Fitting a nanobody to a charged helical surface

The YtzH-like protein from Caldibacillus debilis poses a problem of mixed chemistry. Its helices present greasy side chains among acidic and basic ones, so a binder must cover the former without stranding the latter away from water or a partner.

Target sequence: MPLDHIHQMQLLKDLLEDHYSDAAGTVAEYEQIERTVKSLLADGSIDESFKAVLMDVYEYGQKGKNTNRPESHIQNHRERLAEWIGLLGQISE

Starting nanobody: QVQLQESGGGLVQAGGSLRLSCAASGSTLSEARTTWYRQAPGKQREWVATMLSDDFFVYASSVEGRFTLSRDNAKNTVYLQMNSLKPEDTAVYYCNLREGGSHYWGQGTQVTVSS

Modelled complex:
């Protein structure tokens, strides 16, 4: 059992929780989201349905990194952030 | 306005190779998520592979190591190189483009792998 997956999933969950609580994310935070998702997706043992979720989170980070309206980016994703956080909590337990 | 055209399908023996193409017009592939799906008769559509960026690709476990994504930006075309083909790879292959929350589909290209 790769312990790195659990730690990476918890890291991702923590980053998304910070965004859910904050008014805006920083470029560095979005870059960390992208790196963490890339690491998780590089693992061939990740369930197929979870890969789909991770690809959506990757796009959230990618678009958030490049946005001119960082407060709107988080606001527009609040429901999805909550959903992603819940899914990551189930898997990392 | 956005149009996708798949090509490159055909009949091939097991162990063979094919390269599928997805050519786009009305949108730029380098700024969008491109996904290949496949559907065999009587089965649900199955995810095959996704290009998230020029250097980040994700594959279904059933094709990883055998299929490779690439893109030619000058031709606005994404490719799916399929090697070591198996009869279970037989399906209609569809290209999907996701841009701004909208999904665009091609008409599909048939791949048939004979034993």
């Amino acid at each position: 059992m790769p312990l790195d997956h659990i730690h990476q999933m918890q890291l991702l969950k923590d980053l998304l929780e910070d965004h859910y609580s904050d008014a805006a994310g920083t470029v560095a935070e979005y870059e960390q989201i992208e790196r963490t998702v890339k690491s998780l997706l590089a693992d061939g043992s990740i369930d197929e349905s979870f890969k789909a979720v991770l690809m959506d989170v990757y796009e959230y980070g990618q678009k958030g990194k490049n946005t001119n309206r960082p407060e709107s980016h988080i606001q527009n994703h609040r429901e999805r952030l909550a959903e992603w956080i819940g899914l990551l909590g189930q898997i990392s337990e | 306005q956005v149009q996708l055209q798949e090509s490159g399908g055909g009949l091939v023996q097991a162990g063979g190779s094919l390269r599928l193409s997805c050519a786009a017009s009305g949108s730029t592939l380098s700024e969008a998520r491109t996904t290949w799906y496949r559907q065999a008769p009587g089965k649900q559509r199955e995810w095959v592979a996704t290009m998230l960026s020029d250097d980040f690709f994700v594959y279904a476990s059933s094709v990883e190591g055998r299929f490779t994504l690439s893109r030619d930006n000058a031709k606005n075309t994404v490719y799916l190189q399929m090697n070591s083909l198996k009869p279970e790879d037989t399906a209609v292959y569809y290209c999907n483009l996701r841009e701004g929350g909208s999904h665009y589909w091609g008409q599909g290209t048939q791949v048939t792998v004979s034993s």

Every structure and effect here comes from computer prediction, and none has been confirmed by experiment. Numbering runs sequentially along each chain, without an antibody scheme. Target residues are always marked as such; all others belong to the nanobody, whose binding loops are CDR1, CDR2 and CDR3. Each mutant is built on and compared with the current lead, initially the starting nanobody.

1. Q: What does F56W/R98H, in CDR2 and CDR3, do? A: Predicted affinity falls sharply, and the mutant has no reliable pose. F56 rests against target K38, L41 and Y58, while R98 forms a salt bridge with target D56. Tryptophan may crowd the first site, and mostly neutral histidine is a poor replacement at the second.

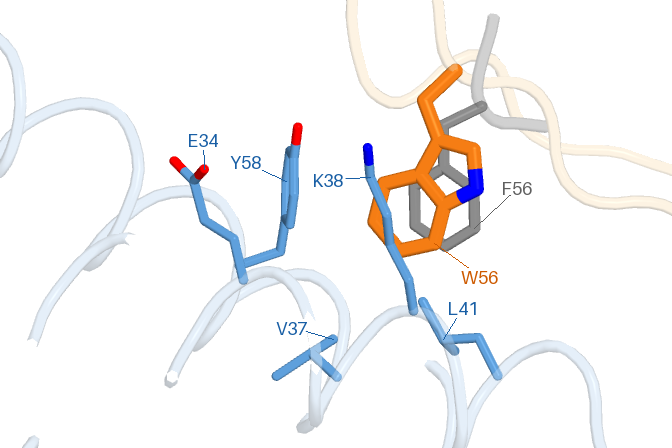
F56W near target K38, L41 and Y58, with the old side chain gray, the new one orange and target residues blue. Throughout, dashed lines are the polar contacts of just the one model drawn; the text follows the consensus of the predictions, so the two can differ.

2. Q: How does L52G/F56L, both in CDR2, fare? A: It brings a steep fall in predicted affinity, with no dependable placement. Glycine removes the side chain covering target M55 and Y58, and leucine replaces the neighbouring ring. Lost nonpolar contact is a plausible cause.

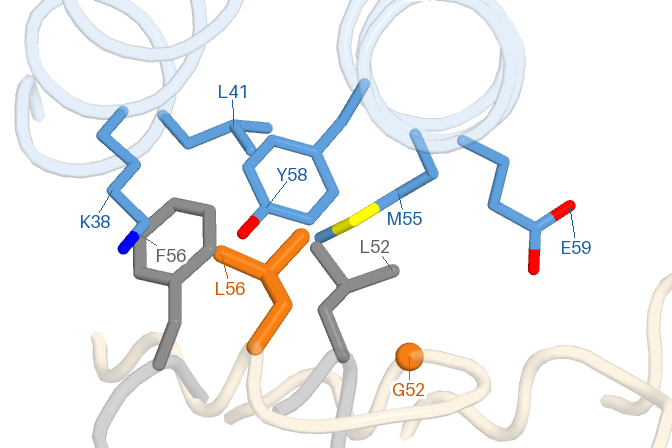
L52G and F56L beside target L41, M55 and Y58.

3. Q: What follows from F56Y/V58T in CDR2? A: Predicted affinity falls, and the binding geometry becomes uncertain. Both substitutions introduce hydroxyls where the lead touches target L41, and V58 also meets target M55. Burying a hydroxyl without a partner could be costly.

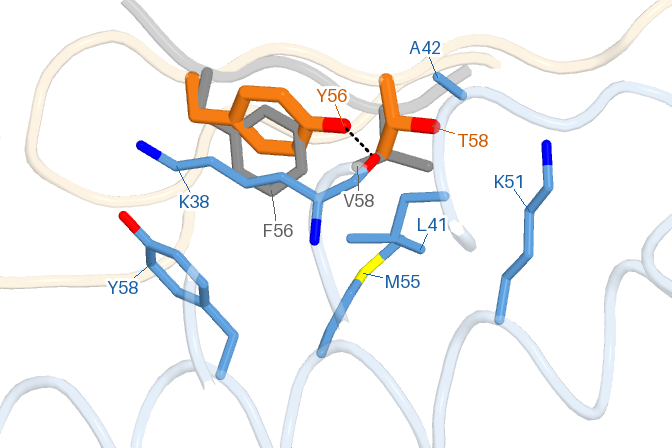
F56Y and V58T with target K38, L41, M55 and Y58.

4. Q: What about R33Y/R98V, in CDR1 and CDR3? A: Predicted affinity falls a long way, leaving no credible pose. R33 lies against target M55 and pairs with target D56 and E59. Neither new residue can form the salt bridges these arginines supply, which probably matters.

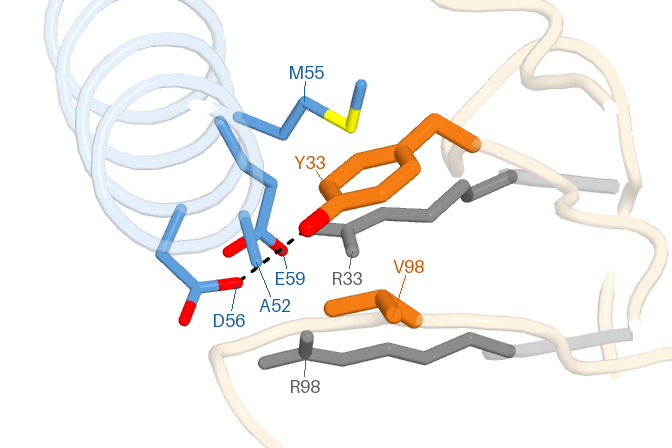
R33Y and R98V near target M55, D56 and E59.

5. Q: How does R33W/T50Y, in CDR1 and CDR2, compare? A: The fall in predicted affinity is large, and docking is unreliable. Both original residues touch target M55. Two bulky rings may not fit around it, and the positive charge at 33 is gone too.

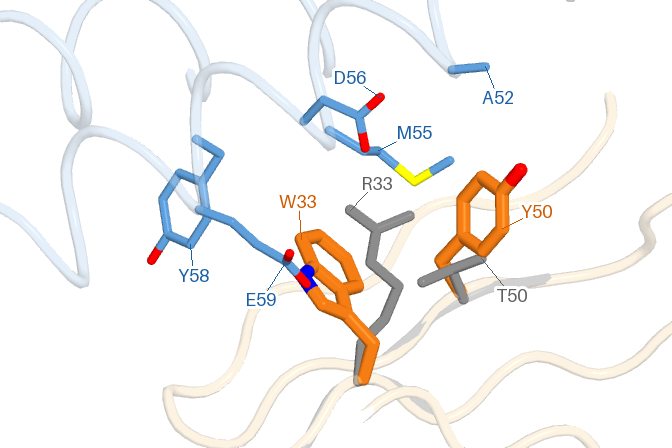
R33W and T50Y overlaid on the lead's pose, near target M55, D56 and E59.

6. Q: What happens with R33E/R98Y? A: Predicted affinity falls heavily, with no trustworthy pose. Glutamate puts a negative charge where R33 faces target D56 and E59, inviting repulsion, while tyrosine removes the other arginine's salt bridge.

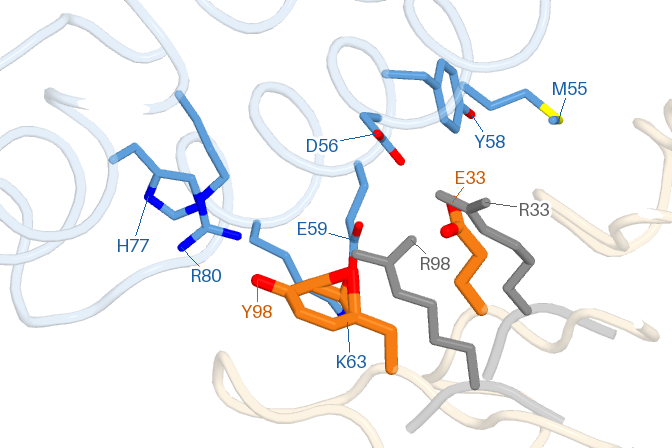
R33E and R98Y with target D56, E59 and R80.

7. Q: What is the effect of S53N/Y59F in CDR2? A: Predicted affinity is about level, so the lead stays. S53 only grazes target Y58 and Q62, whereas N53 hydrogen-bonds to target Y58, without evident benefit. F59 retains the backbone hydrogen bond to target K51, which needs no tyrosine hydroxyl.

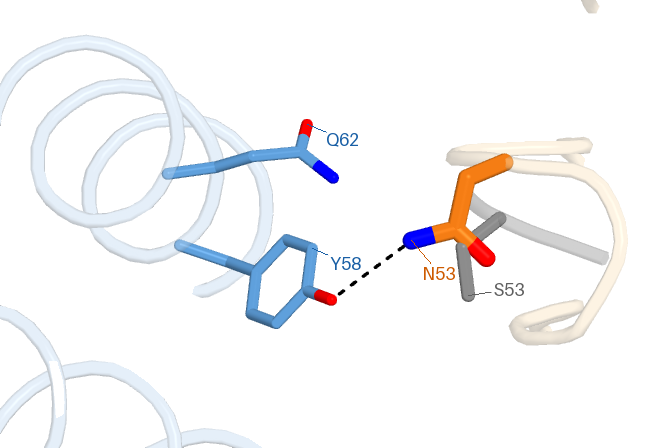
S53N beside target Y58 and Q62.

8. Q: And L52A/V58I, also in CDR2? A: Predicted affinity falls steeply, and no pose is convincing. Alanine offers target M55 and Y58 less surface than leucine, while isoleucine adds a carbon beside target L41 and M55. A gap, a clash or both could be responsible.

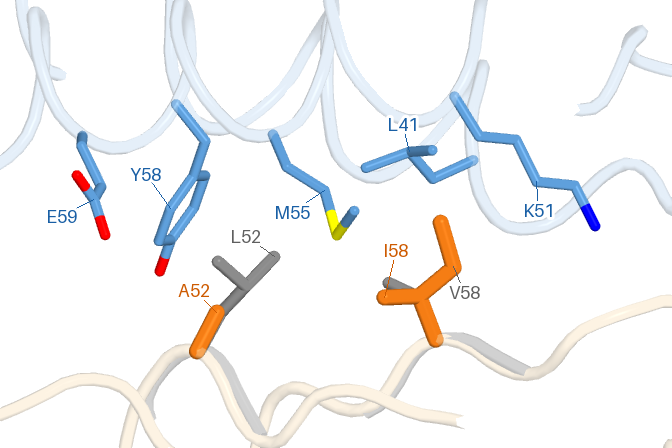
L52A and V58I placed on the lead's pose, near target L41, M55 and Y58.

9. Q: Where does R33K/F56L leave the design? A: Far lower in predicted affinity, without a settled pose. Lysine keeps the charge but lacks arginine's broad hydrogen-bonding head, which may help span target D56 and E59. However, F56L also appears in mutant 2 and could itself explain the fall.

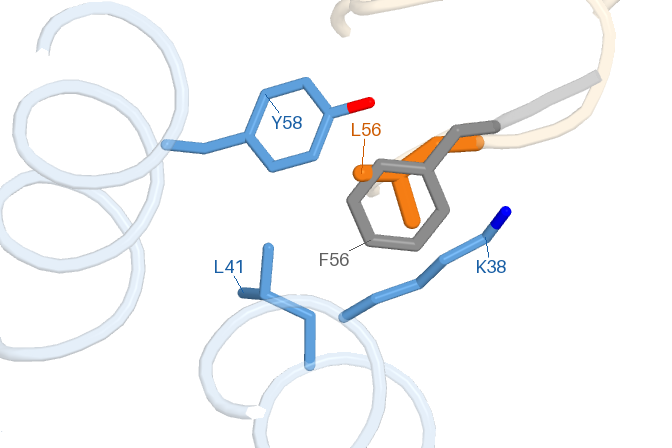
F56L next to target K38, L41 and Y58.

10. Q: What does R33L/F56H produce? A: A large fall in predicted affinity and a doubtful pose. Leucine could still touch target M55 but cannot pair with the nearby acids. Histidine brings a more polar ring toward target L41, and either change may contribute.

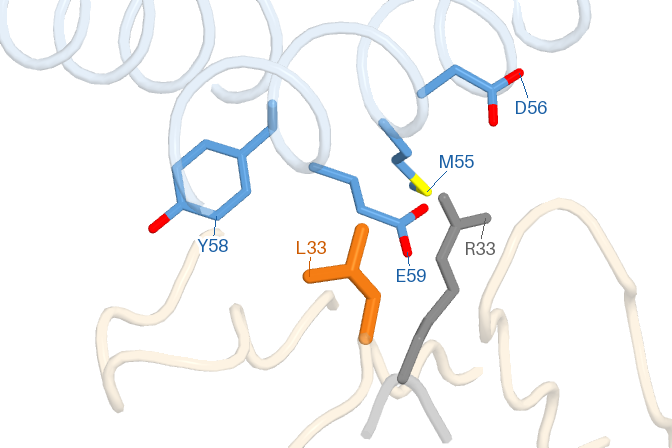
R33L among target M55, D56 and E59.

11. Q: How does L52F/V58M in CDR2 perform? A: Predicted affinity holds roughly steady, and the lead is unchanged. F52 still covers target M55 and Y58, and M58 covers target L41 and M55. S53 and D54 gain hydrogen bonds to target Q62 and Y58, respectively, though D54 nears the like-charged target E34. Framework W47 and CDR2 Y59 lose contact with target K51, and framework S61 loses its backbone bond to target E48. Gains and losses seem to cancel.

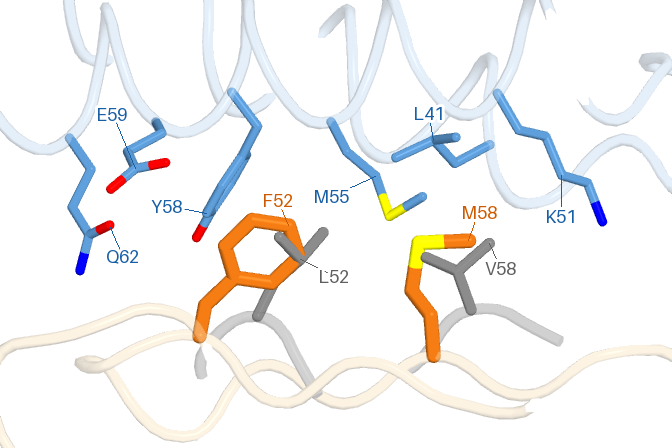
L52F and V58M with target L41, M55 and Y58.

12. Q: What comes of A32Y/L52F, in CDR1 and CDR2? A: Predicted affinity rises, and this mutant becomes the current lead. F52 lies against target M55 and Y58, and the new S53 and D54 contacts of mutant 11 recur without its losses. Position 32 makes no stable target contact before or after, so the contacts leave its role unexplained.

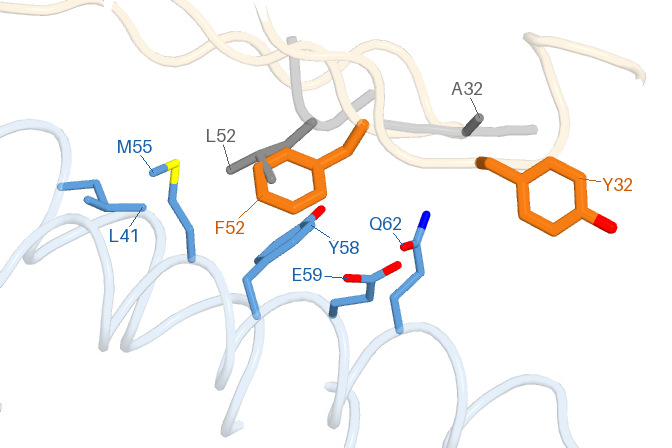
A32Y and L52F, shown with target M55, Y58 and E59.

13. Q: What does F56T/G101Y, in CDR2 and CDR3, bring? A: A rise in predicted affinity, and both substitutions carry forward. T56 gives up target L41 but still touches target K38 and Y58, hydrogen-bonding to the latter. Y101 rests against and hydrogen-bonds to target R80, where glycine made no lasting contact. W47 picks up target L41 and T35 reaches target M55, as V58 leaves both. The new CDR3 contact may help, but neither substitution is tested alone.

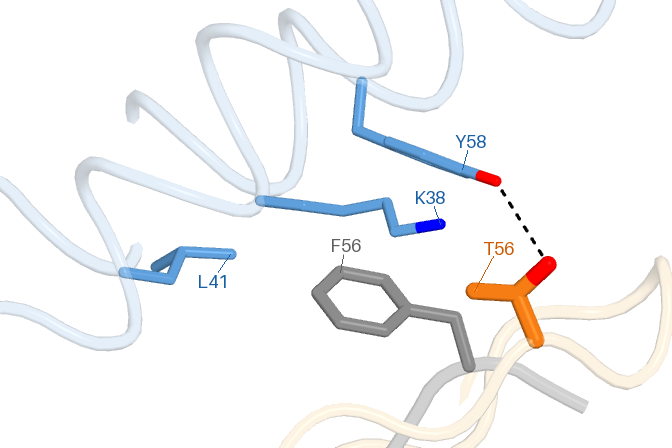
F56T near target K38, L41 and Y58.

14. Q: How does F52I/S53F in CDR2 turn out? A: Predicted affinity falls sharply, with no secure pose. Branched isoleucine replaces the flat ring lying against target M55, Y58 and E59, and may fit less well. F53 adds bulk and cannot make serine's hydrogen bond to target Q62.

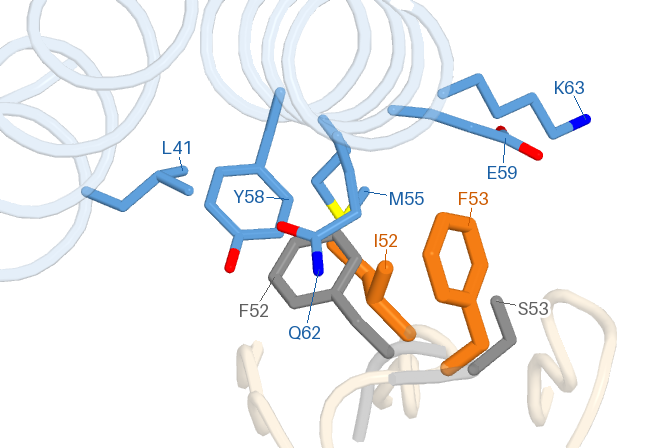
F52I and S53F with target M55, Y58, E59 and Q62.

15. Q: What about R33S/F52H? A: The predicted affinity falls far below the lead's, and placement is uncertain. Serine cannot reproduce the salt bridges to target D56 and E59. Histidine keeps a ring at 52, but a polar one that probably suits target M55 less.

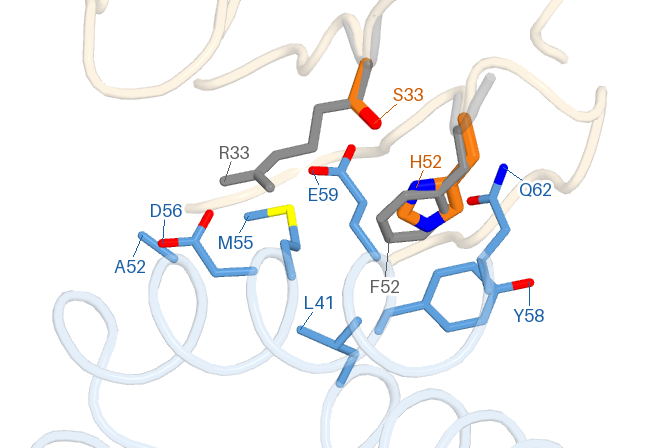
R33S and F52H superimposed on the lead's pose, near target M55, D56, Y58 and E59.

16. Q: What results from V58M/G100D, in CDR2 and CDR3? A: Predicted affinity rises, making this the current lead. V58 by now touches only target K38; the longer, flexible methionine also reaches target Y58. Position 100 has no persistent contact either way. R33 gains a hydrogen bond to the target A52 backbone and Y101 gains one to target H77, while T35 and S53 lose their contacts. Methionine's reach may contribute, although an indirect effect of D100 remains possible.

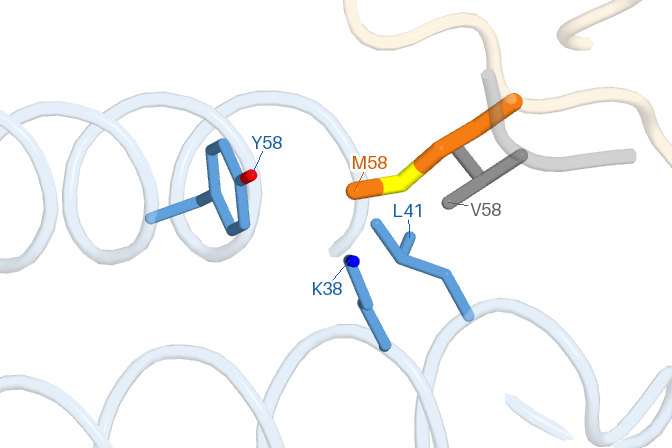
V58M beside target K38, L41 and Y58.

17. Q: What does T56V/D100N do? A: Predicted affinity barely moves, and the lead is retained. Valine matches threonine's shape and still touches target Y58 but loses the hydrogen bond, suggesting that this bond is dispensable. N100, like D100, has no steady target partner.

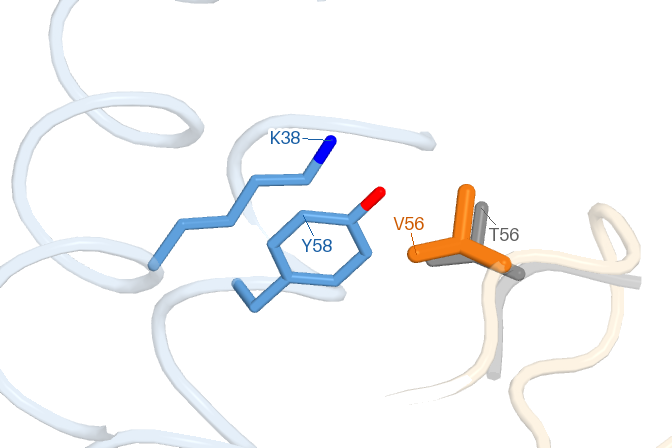
T56V with target K38 and Y58.

18. Q: How does T50F/Y101E, in CDR2 and CDR3, fare? A: Predicted affinity falls greatly, with no reliable pose. Phenylalanine may crowd target M55, as tyrosine may in mutant 5. Glutamate removes the ring resting against target D56 and R80; it could attract the arginine but also repel the aspartate.

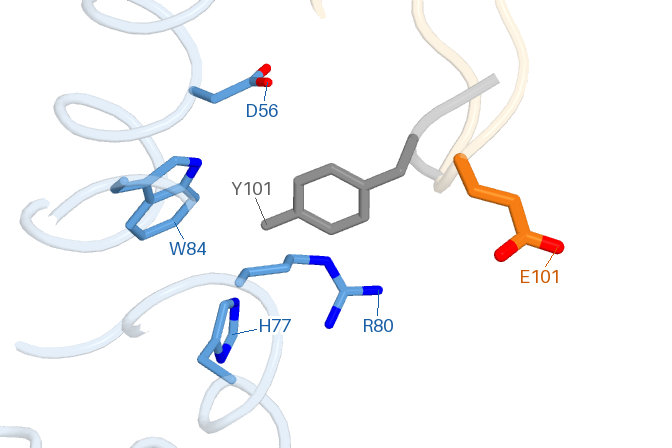
Y101E modelled onto the lead's pose, among target D56, H77, R80 and W84.

The best design is mutant 16, carrying A32Y/L52F/F56T/V58M/G100D/G101Y. Its predicted affinity is far above the starting nanobody's, and its interface is modelled with confidence.

Final sequence: QVQLQESGGGLVQAGGSLRLSCAASGSTLSEYRTTWYRQAPGKQREWVATMFSDDTFMYASSVEGRFTLSRDNAKNTVYLQMNSLKPEDTAVYYCNLREDYSHYWGQGTQVTVSS

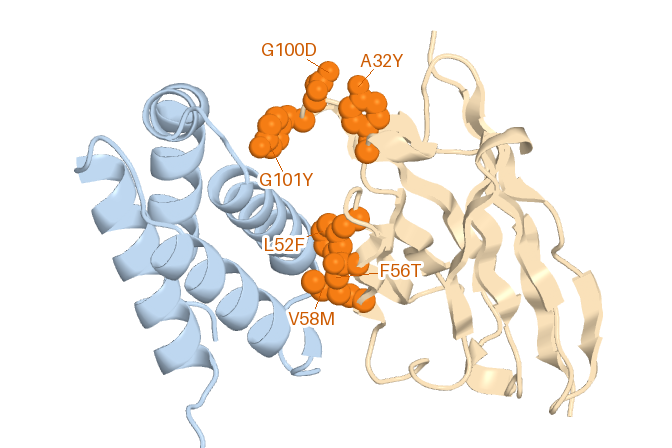
The whole final complex, with the target pale blue, the nanobody pale orange and side chains that differ from the start as orange spheres.

What does this target want? The predictions favor nonpolar cover over target L41, M55 and Y58, supplied by framework W47, a compact T50, phenylalanine at 52 and methionine at 58. Position 56 accepts a small branched residue, threonine or valine, against target Y58. Beside this patch, they favor arginines at 33 and 98 for the acids: both pair with target D56, and R33 also with target E59. Tyrosine at 101 extends the interface to target H77 and R80.

The predictions argue against replacing R33 or R98, placing a large ring at 50, making 52 small or polar, and putting an acid at 101. Because every mutant changes two positions, these cautions rest on paired substitutions, and none is established for a single residue alone.